# A nanobody against an HK97-gp10 tail component

The surface covered by this nanobody was largely helical. A stretch of alanine, glycine, phenylalanine and isoleucine lay among charged side chains, with a loop nearby. It belonged to the target, a bacteriophage HK97-gp10 tail component from Geodermatophilaceae.

Target sequence: MPRPDIRVQIMRDGTGNAIRMTDEAVTLLVAEATAAVEGFAKIELDELVYSQPPAPSGYVRTGHLLNSVGHRLTGPTEGEVFASAEYAVHVHEGSVHNTPAKPFLVNALRREKRRTPARARRIARQLGLTQ

Starting nanobody: QVQLVESGGGLVRTGGSLRLSCAASGSISGIYSFKWYRQAPGLQREWIATIRSDGRTNYASSVEGRFTGSRENEETVYLYLNNLEPEDTAVYYCEVFDTETFKFYWGQGTQVTVSS

Computed backbone of the complex, before any changes:
């Protein structure tokens, strides 16, 4: 598609963390966190977008925005979550015509950031790493 | 981990009705909502309904007014398909996102075929 999309990046958060991570642990952490952010983004869409009745002007709920949310791993230490529907930017940021912002990707990233330390500890235990 | 099984598909005439069910098993405490998708041959998988943990429902415009989702309990949801048309012919899938494992789980699908 030639239209711009929105995306957020998921990278290992190493700030203040004393846990030593192997390449395998970081790869698992990033993969799991990236999938979690996609899942949280779809929950945010259910709550912010698809819970609203269609406008009387004939707005059509096709699920196109929901279906355009995905993730990809762009490297062993990096993933991204995106929404590629042509109007995703306007939904996320709002519009000049009194359409409020519905920041489903930012909210999703916020949900995941609160869980990253626990995720890292669980993965370390699963791989036999200790701190 | 969660396993999902859809059932209730079949062959039905135009204007007919079916009830699909999706049953979850395994570690189901983290399931937030169930989603229904369908995929006709040669097309992308299409979202059609969401059934939330509290029973609230969202529908795609293409099925709103004809399809009704309901939640039986924490592991089982239904999708009532009414006034079916040939263009509703597809494999119908159930999906959950598990907030405990952060994974998406899908069933194998159930075929709905609507004849003229």
């Amino acid at each position: 598609m030639p239209r711009p999309d929105i995306r957020v990046q998921i990278m290992r958060d190493g700030t203040g963390n004393a846990i030593r991570m192997t390449d395998e642990a970081v790869t698992l952490l990033v993969a799991e966190a990236t999938a979690a952010v996609e899942g949280f983004a779809k929950i945010e869409l259910d709550e912010l977008v698809y819970s609203q009745p269609p406008a009387p002007s004939g707005y059509v709920r096709t699920g196109h925005l929901l279906n355009s949310v995905g993730h990809r791993l762009t490297g062993p230490t990096e993933g991204e979550v995106f929404a590629s529907a042509e109007y995703a930017v306007h939904v996320h940021e709002g519009s000049v015509h009194n359409t409020p912002a519905k920041p489903f990707l930012v909210n999703a990233l916020r949900r995941e950031k609160r869980r990253t330390p626990a995720r890292a500890r669980r993965i370390a235990r699963q791989l036999g790493l200790t701190q | 981990q969660v396993q999902l099984v859809e059932s209730g598909g079949g062959l039905v005439r135009t204007g007919g009705s079916l009830r699909l069910s999706c049953a979850a098993s395994g570690s189901i405490s983290g399931i937030y909502s169930f989603k229904w998708y369908r995929q006709a041959p040669g097309l992308q998988r299409e979202w059609i309904a969401t059934i939330r943990s509290d029973g609230r429902t969202n529908y795609a415009s293409s099925v709103e007014g004809r399809f009704t989702g309901s939640r039986e309990n924490e592991e089982t949801v239904y999708l009532y398909l009414n006034n079916l048309e040939p263009e509703d012919t597809a494999v119908y899938y159930c999906e959950v996102f598990d907030t405990e494992t952060f994974k998406f789980y899908w069933g194998q699908g159930t075929q709905v075929t609507v004849s003229s």

All structures and binding outcomes here were computed, and none was measured experimentally. Residues are numbered sequentially along each chain, without an antibody numbering scheme, and CDR1 to CDR3 are the binder's variable loops. Each trial altered the best design so far, called the baseline.

## Trial 1

A variant with asparagine in place of Tyr32, in CDR1, was predicted to bind about as well as the starting design, which remained the baseline. Tyrosine had packed against target Ile43 and hydrogen-bonded to Glu47, whereas asparagine only grazed Ile43. Those contacts apparently contributed little.

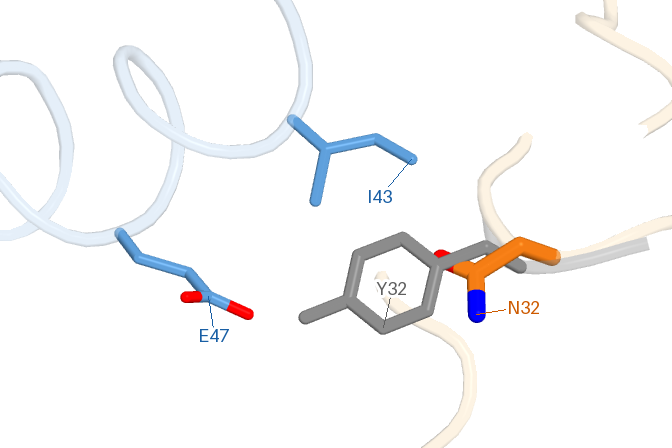
Asparagine in place of Tyr32 near target Ile43 and Glu47, with the old side chain gray, the new one orange and target residues blue. These views use one predicted model apiece and draw its polar contacts as dashes; the description keeps to bonds found in a majority of the models.

## Trial 2

With aspartate in place of Asn58 and methionine in place of Phe97, predicted binding was far worse. In CDR2, Asn58 had hydrogen-bonded to the backbone of target Asp46 and rested against Tyr50. In CDR3, Phe97 had covered target Ala36, Gly39, Phe40 and Ile43. The variant could not be placed reliably, and neither substitution could be blamed alone.

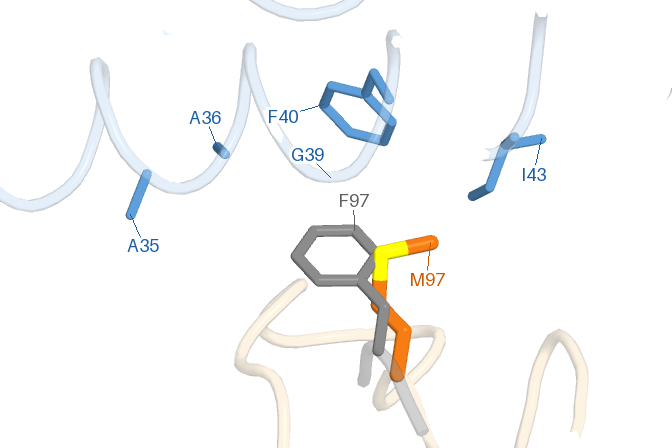
Methionine in place of Phe97, overlaid on the baseline near target Ala36, Gly39, Phe40 and Ile43.

## Trial 3

Arginine in place of Phe97, together with tyrosine in place of Phe102, brought a large predicted loss in binding. Both CDR3 rings had lain against target Ala36 and Phe40, with Phe102 also reaching Arg115 and Arg119. No dependable arrangement emerged. A charge on this nonpolar patch was a plausible cause, although the pairing left that unproven.

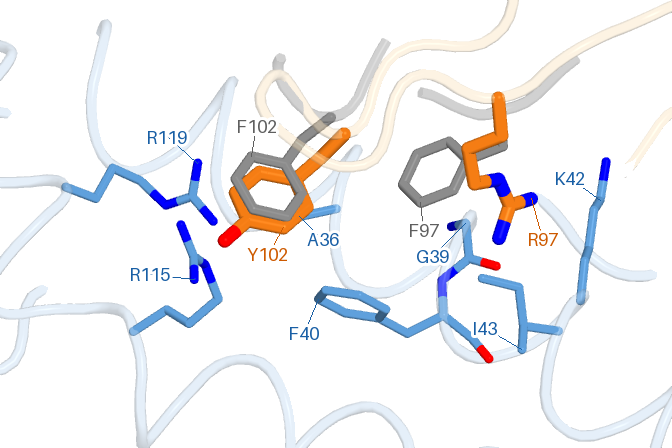
Arginine in place of Phe97 and tyrosine in place of Phe102, overlaid on the baseline near target Ala36, Phe40, Arg115 and Arg119.

## Trial 4

With valine in place of Phe97, the binder's modelled hold was far weaker, and its position became uncertain. Valine is nonpolar but short, so hydrophobic character alone seemed insufficient. A broad ring probably suited the helix at target Gly39, where the lack of a side chain leaves space to fill.

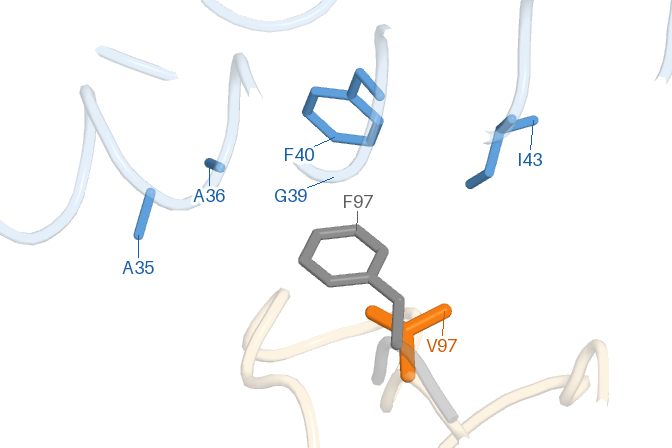
Valine in place of Phe97, overlaid on the baseline near target Ala36, Gly39, Phe40 and Ile43.

## Trial 5

The variant with alanine in place of Phe104 was expected to bind far less well. This CDR3 ring had covered target Glu38, Gly39 and Lys42, a surface that a methyl group could hardly span. Lost packing was the likely explanation, though there was no trustworthy complex to inspect.

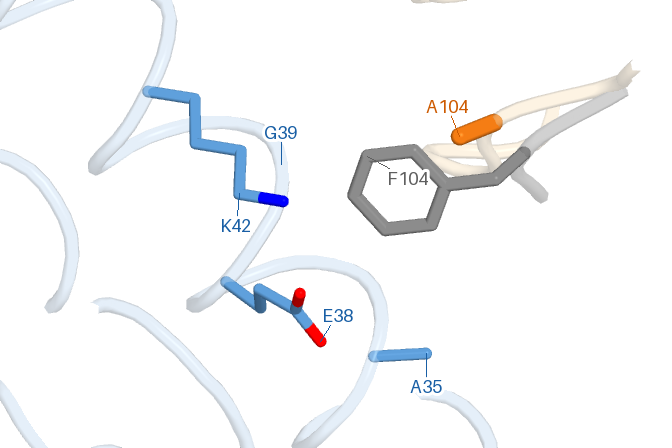
Alanine in place of Phe104, overlaid on the baseline near target Glu38, Gly39 and Lys42.

## Trial 6

When glutamine in place of Phe102 was tried with valine in place of Phe104, computed binding dropped sharply. Both rings that had flanked binder Phe97 on the target helix were gone, and the variant found no convincing position. Trial 5 suggested that shrinking residue 104 might have been enough, but glutamine's share was unknown.

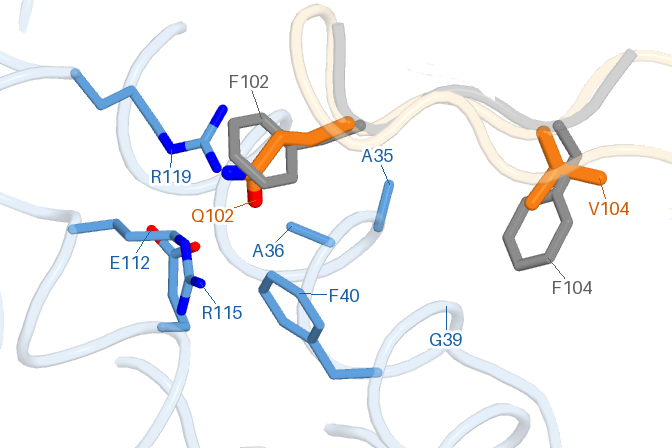
Glutamine in place of Phe102 and valine in place of Phe104, near target Ala36, Gly39, Phe40 and Arg119.

## Trial 7

A variant built with arginine in place of Phe102 was predicted to be a much weaker binder. Its contacts could not be assigned, but phenylalanine had packed against target Arg115 and Arg119. Another positive charge beside them may have been repelled.

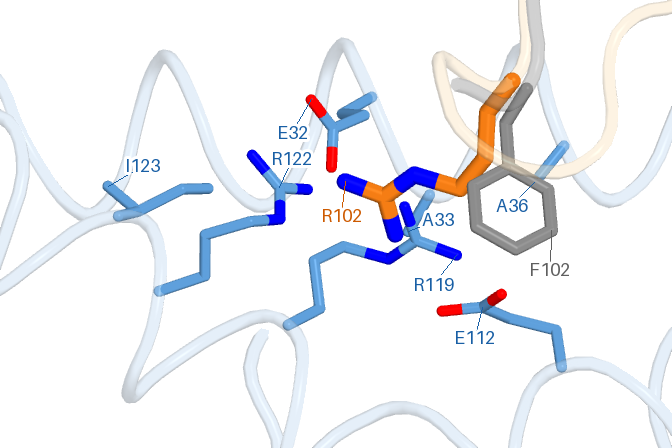
Arginine in place of Phe102, overlaid on the baseline near target Glu32, Ala36, Arg119 and Arg122.

## Trial 8

With aspartate in place of Glu95 and histidine in place of Thr101, predicted binding was worse. These CDR3 residues had only brushed target Lys42 and Glu32, respectively, and the variant's placement was unreliable. Such light contacts did not explain the loss. The starting design was still the baseline.

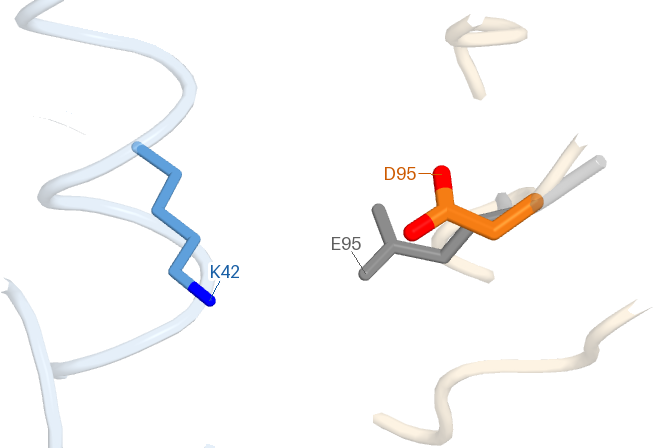
Aspartate in place of Glu95, near target Lys42.

## Trial 9

Arginine in place of Tyr59, in CDR2, produced a predicted gain in binding and entered the baseline. The backbone of Tyr59 had hydrogen-bonded to target Arg61, which the new residue scarcely met. Hydrogen bonds from the backbone of binder Arg45 to target Asn67, and from binder Arg52 to the backbone of target Asp46, also disappeared. The contacts thus offered no reason for the gain.

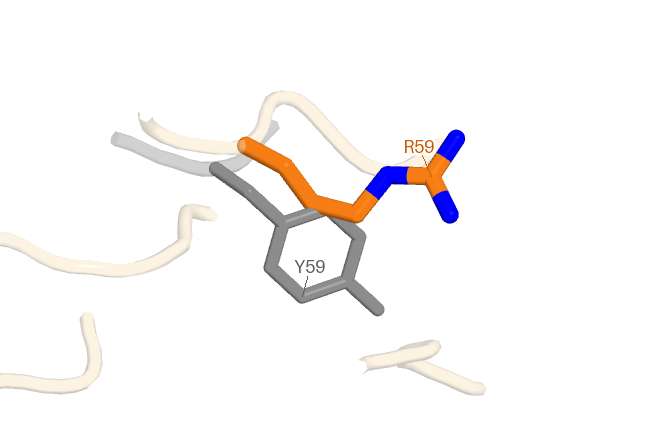
Arginine in place of Tyr59, with no target residue close enough to be drawn.

## Trial 10

With threonine in place of Phe102, the modelled hold was stronger, and the substitution was carried forward with Arg59. Threonine kept the packing against target Ala36 and Phe40 and hydrogen-bonded to Arg119, on which the ring had merely leaned. The backbone of binder Thr99 also gained a hydrogen bond to target Arg115. Having both a methyl and a hydroxyl probably suited this boundary between nonpolar and charged surface.

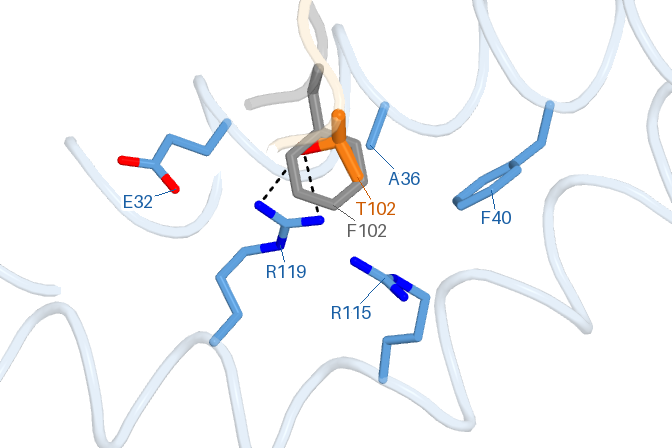
Threonine in place of Phe102, near target Ala36, Phe40, Arg115 and Arg119.

## Trial 11

The variant with isoleucine in place of Thr102 and tyrosine in place of Phe104 was expected to bind better, and became the baseline. Isoleucine packed against target Ala35, Ala36 and Arg119, giving up threonine's hydrogen bond and its contact with Phe40. Tyrosine stayed against target Lys42, no longer covered Gly39, and hydrogen-bonded to Glu38.

Elsewhere, binder Arg52 settled against target Asp46, binder Tyr32 lost its bond to target Glu47, and binder Phe97 lost its packing with target Ala36 and Ile43. A nonpolar side chain beside alanines and a hydroxyl beside a carboxylate both made chemical sense, but neither could be credited separately.

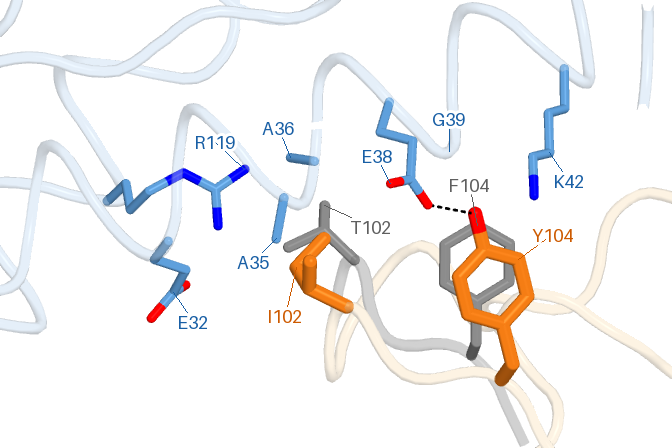
Isoleucine in place of Thr102 and tyrosine in place of Phe104, near target Ala35, Ala36, Glu38, Lys42 and Arg119.

## Trial 12

When tyrosine in place of Asn58 was tried with glutamine in place of Tyr104, computed binding fell steeply, leaving no well-defined complex. A bulky ring may have disturbed asparagine's fit against target Asp46 and Tyr50, or glutamine may have failed to replace the ring at target Glu38 and Lys42. Neither was kept.

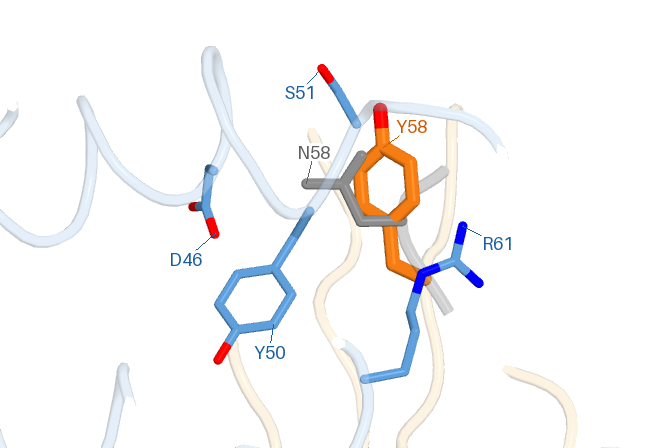
Tyrosine in place of Asn58, near target Asp46, Tyr50, Ser51 and Arg61.

## Trial 13

A variant with arginine in place of Ser53 was predicted to be neither appreciably stronger nor weaker, so the baseline stood. Neither residue at this CDR2 position made lasting contact with the target, which probably explained the tolerance.

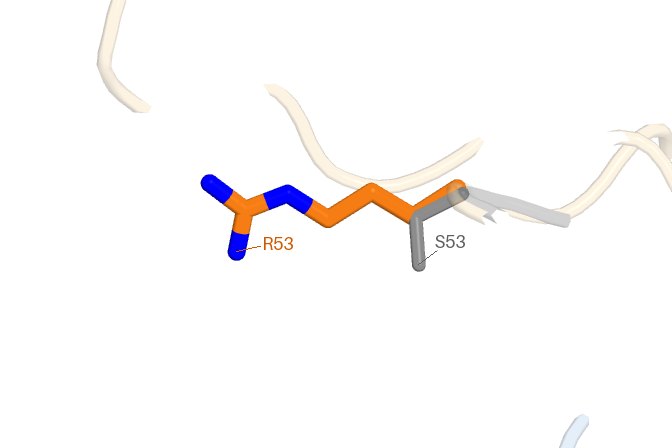
Arginine in place of Ser53, with no target residue near enough to be shown.

## Trial 14

With glutamate in place of Lys35, predicted binding was far worse. This CDR1 lysine had formed a salt bridge with target Asp46 and packed against Leu66. The variant could not be positioned with confidence, but reversing the charge presumably turned attraction into repulsion.

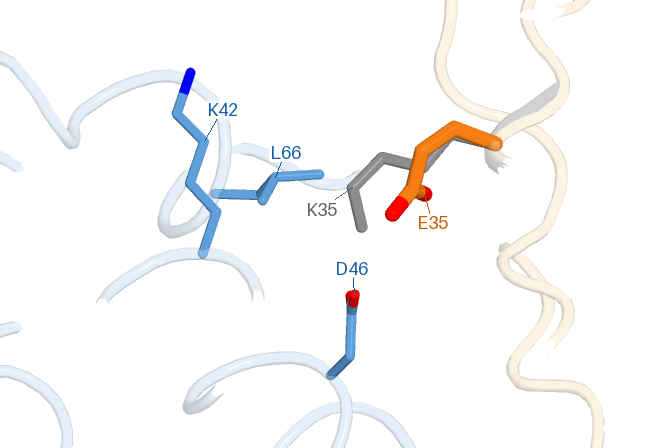
Glutamate in place of Lys35, overlaid on the baseline near target Lys42, Asp46 and Leu66.

## Trial 15

Valine in place of Lys35 caused a large predicted loss in binding. Valine made no consistent contact with the target, and binder Tyr104 lost its packing against target Lys42. Binder Asn58 gained a hydrogen bond to target Asp46 and contact with Ser51, without compensating. Since a neutral residue also fared badly, lysine's own contacts appeared to matter, beyond any repulsion in trial 14.

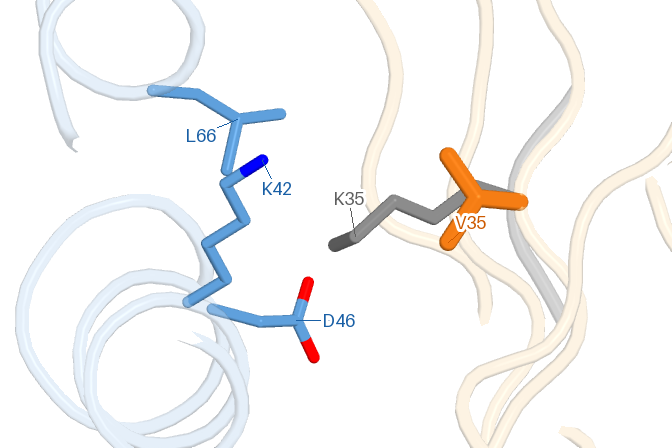
Valine in place of Lys35, near target Lys42, Asp46 and Leu66.

## Trial 16

With aspartate in place of Tyr32, the modelled hold was essentially unchanged, and the substitution was not retained. Aspartate rested against target Ile43 as tyrosine had. As in trial 1, this position seemed not to need a ring.

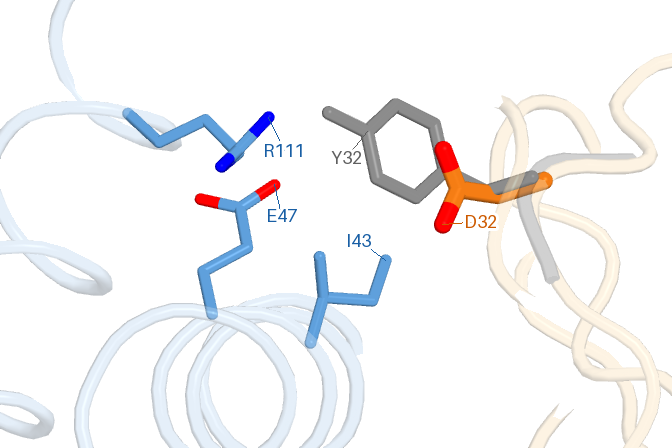
Aspartate in place of Tyr32, near target Ile43, Glu47 and Arg111.

## Trial 17

The variant with tyrosine in place of Ser33 was expected to bind far less well and was set aside. The small CDR1 serine had only lightly touched target Asp46. Tyrosine may have crowded the nearby salt bridge from binder Lys35, although no reliable structure was available to confirm it.

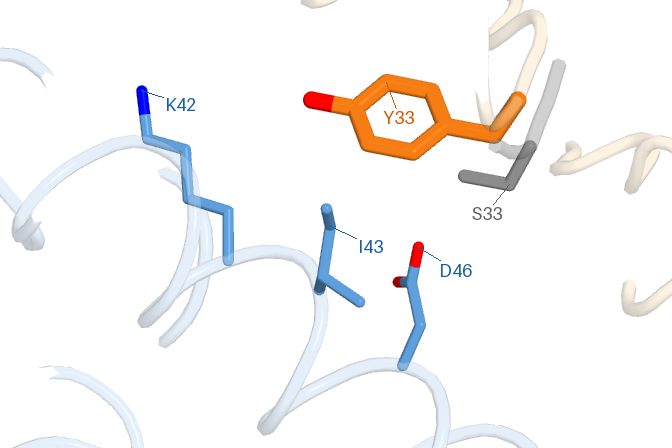
Tyrosine in place of Ser33, near target Lys42, Ile43 and Asp46.

## The final design and the target's preferences

The best design came from trial 11. It carried arginine in place of Tyr59, isoleucine in place of Phe102 and tyrosine in place of Phe104. Its interface was modelled with confidence, and its predicted binding was far better than at the start.

Final nanobody: QVQLVESGGGLVRTGGSLRLSCAASGSISGIYSFKWYRQAPGLQREWIATIRSDGRTNRASSVEGRFTGSRENEETVYLYLNNLEPEDTAVYYCEVFDTETIKYYWGQGTQVTVSS

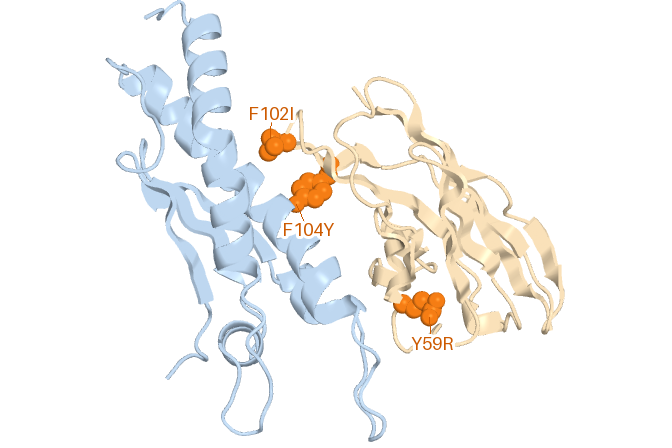
The final complex, with the target pale blue, the binder pale orange and side chains that differ from the start as orange spheres.

The predictions favored a binder with lysine at position 35 to pair with target Asp46, phenylalanine at 97 over target Gly39 and Phe40, and an aromatic ring at 104 beside target Glu38 and Lys42. At 102 they favored an uncharged, branched side chain: threonine, or isoleucine when accompanied by Tyr104. Arginine at 59 helped for unclear reasons, while positions 32 and 53 tolerated the substitutions tried.

The binder's framework also supplied contacts that were never tested, with Trp47 against target Tyr50, Gly63 and Leu66, and Ser61 against target Val60 and Arg61. Binder Asn58 seemed worth keeping, although it was changed only in paired substitutions. The predictions argued against shrinking residue 97 or 104, removing the positive charge at 35, placing arginine at 102 beside the target's own arginines, or putting a bulky ring at 33.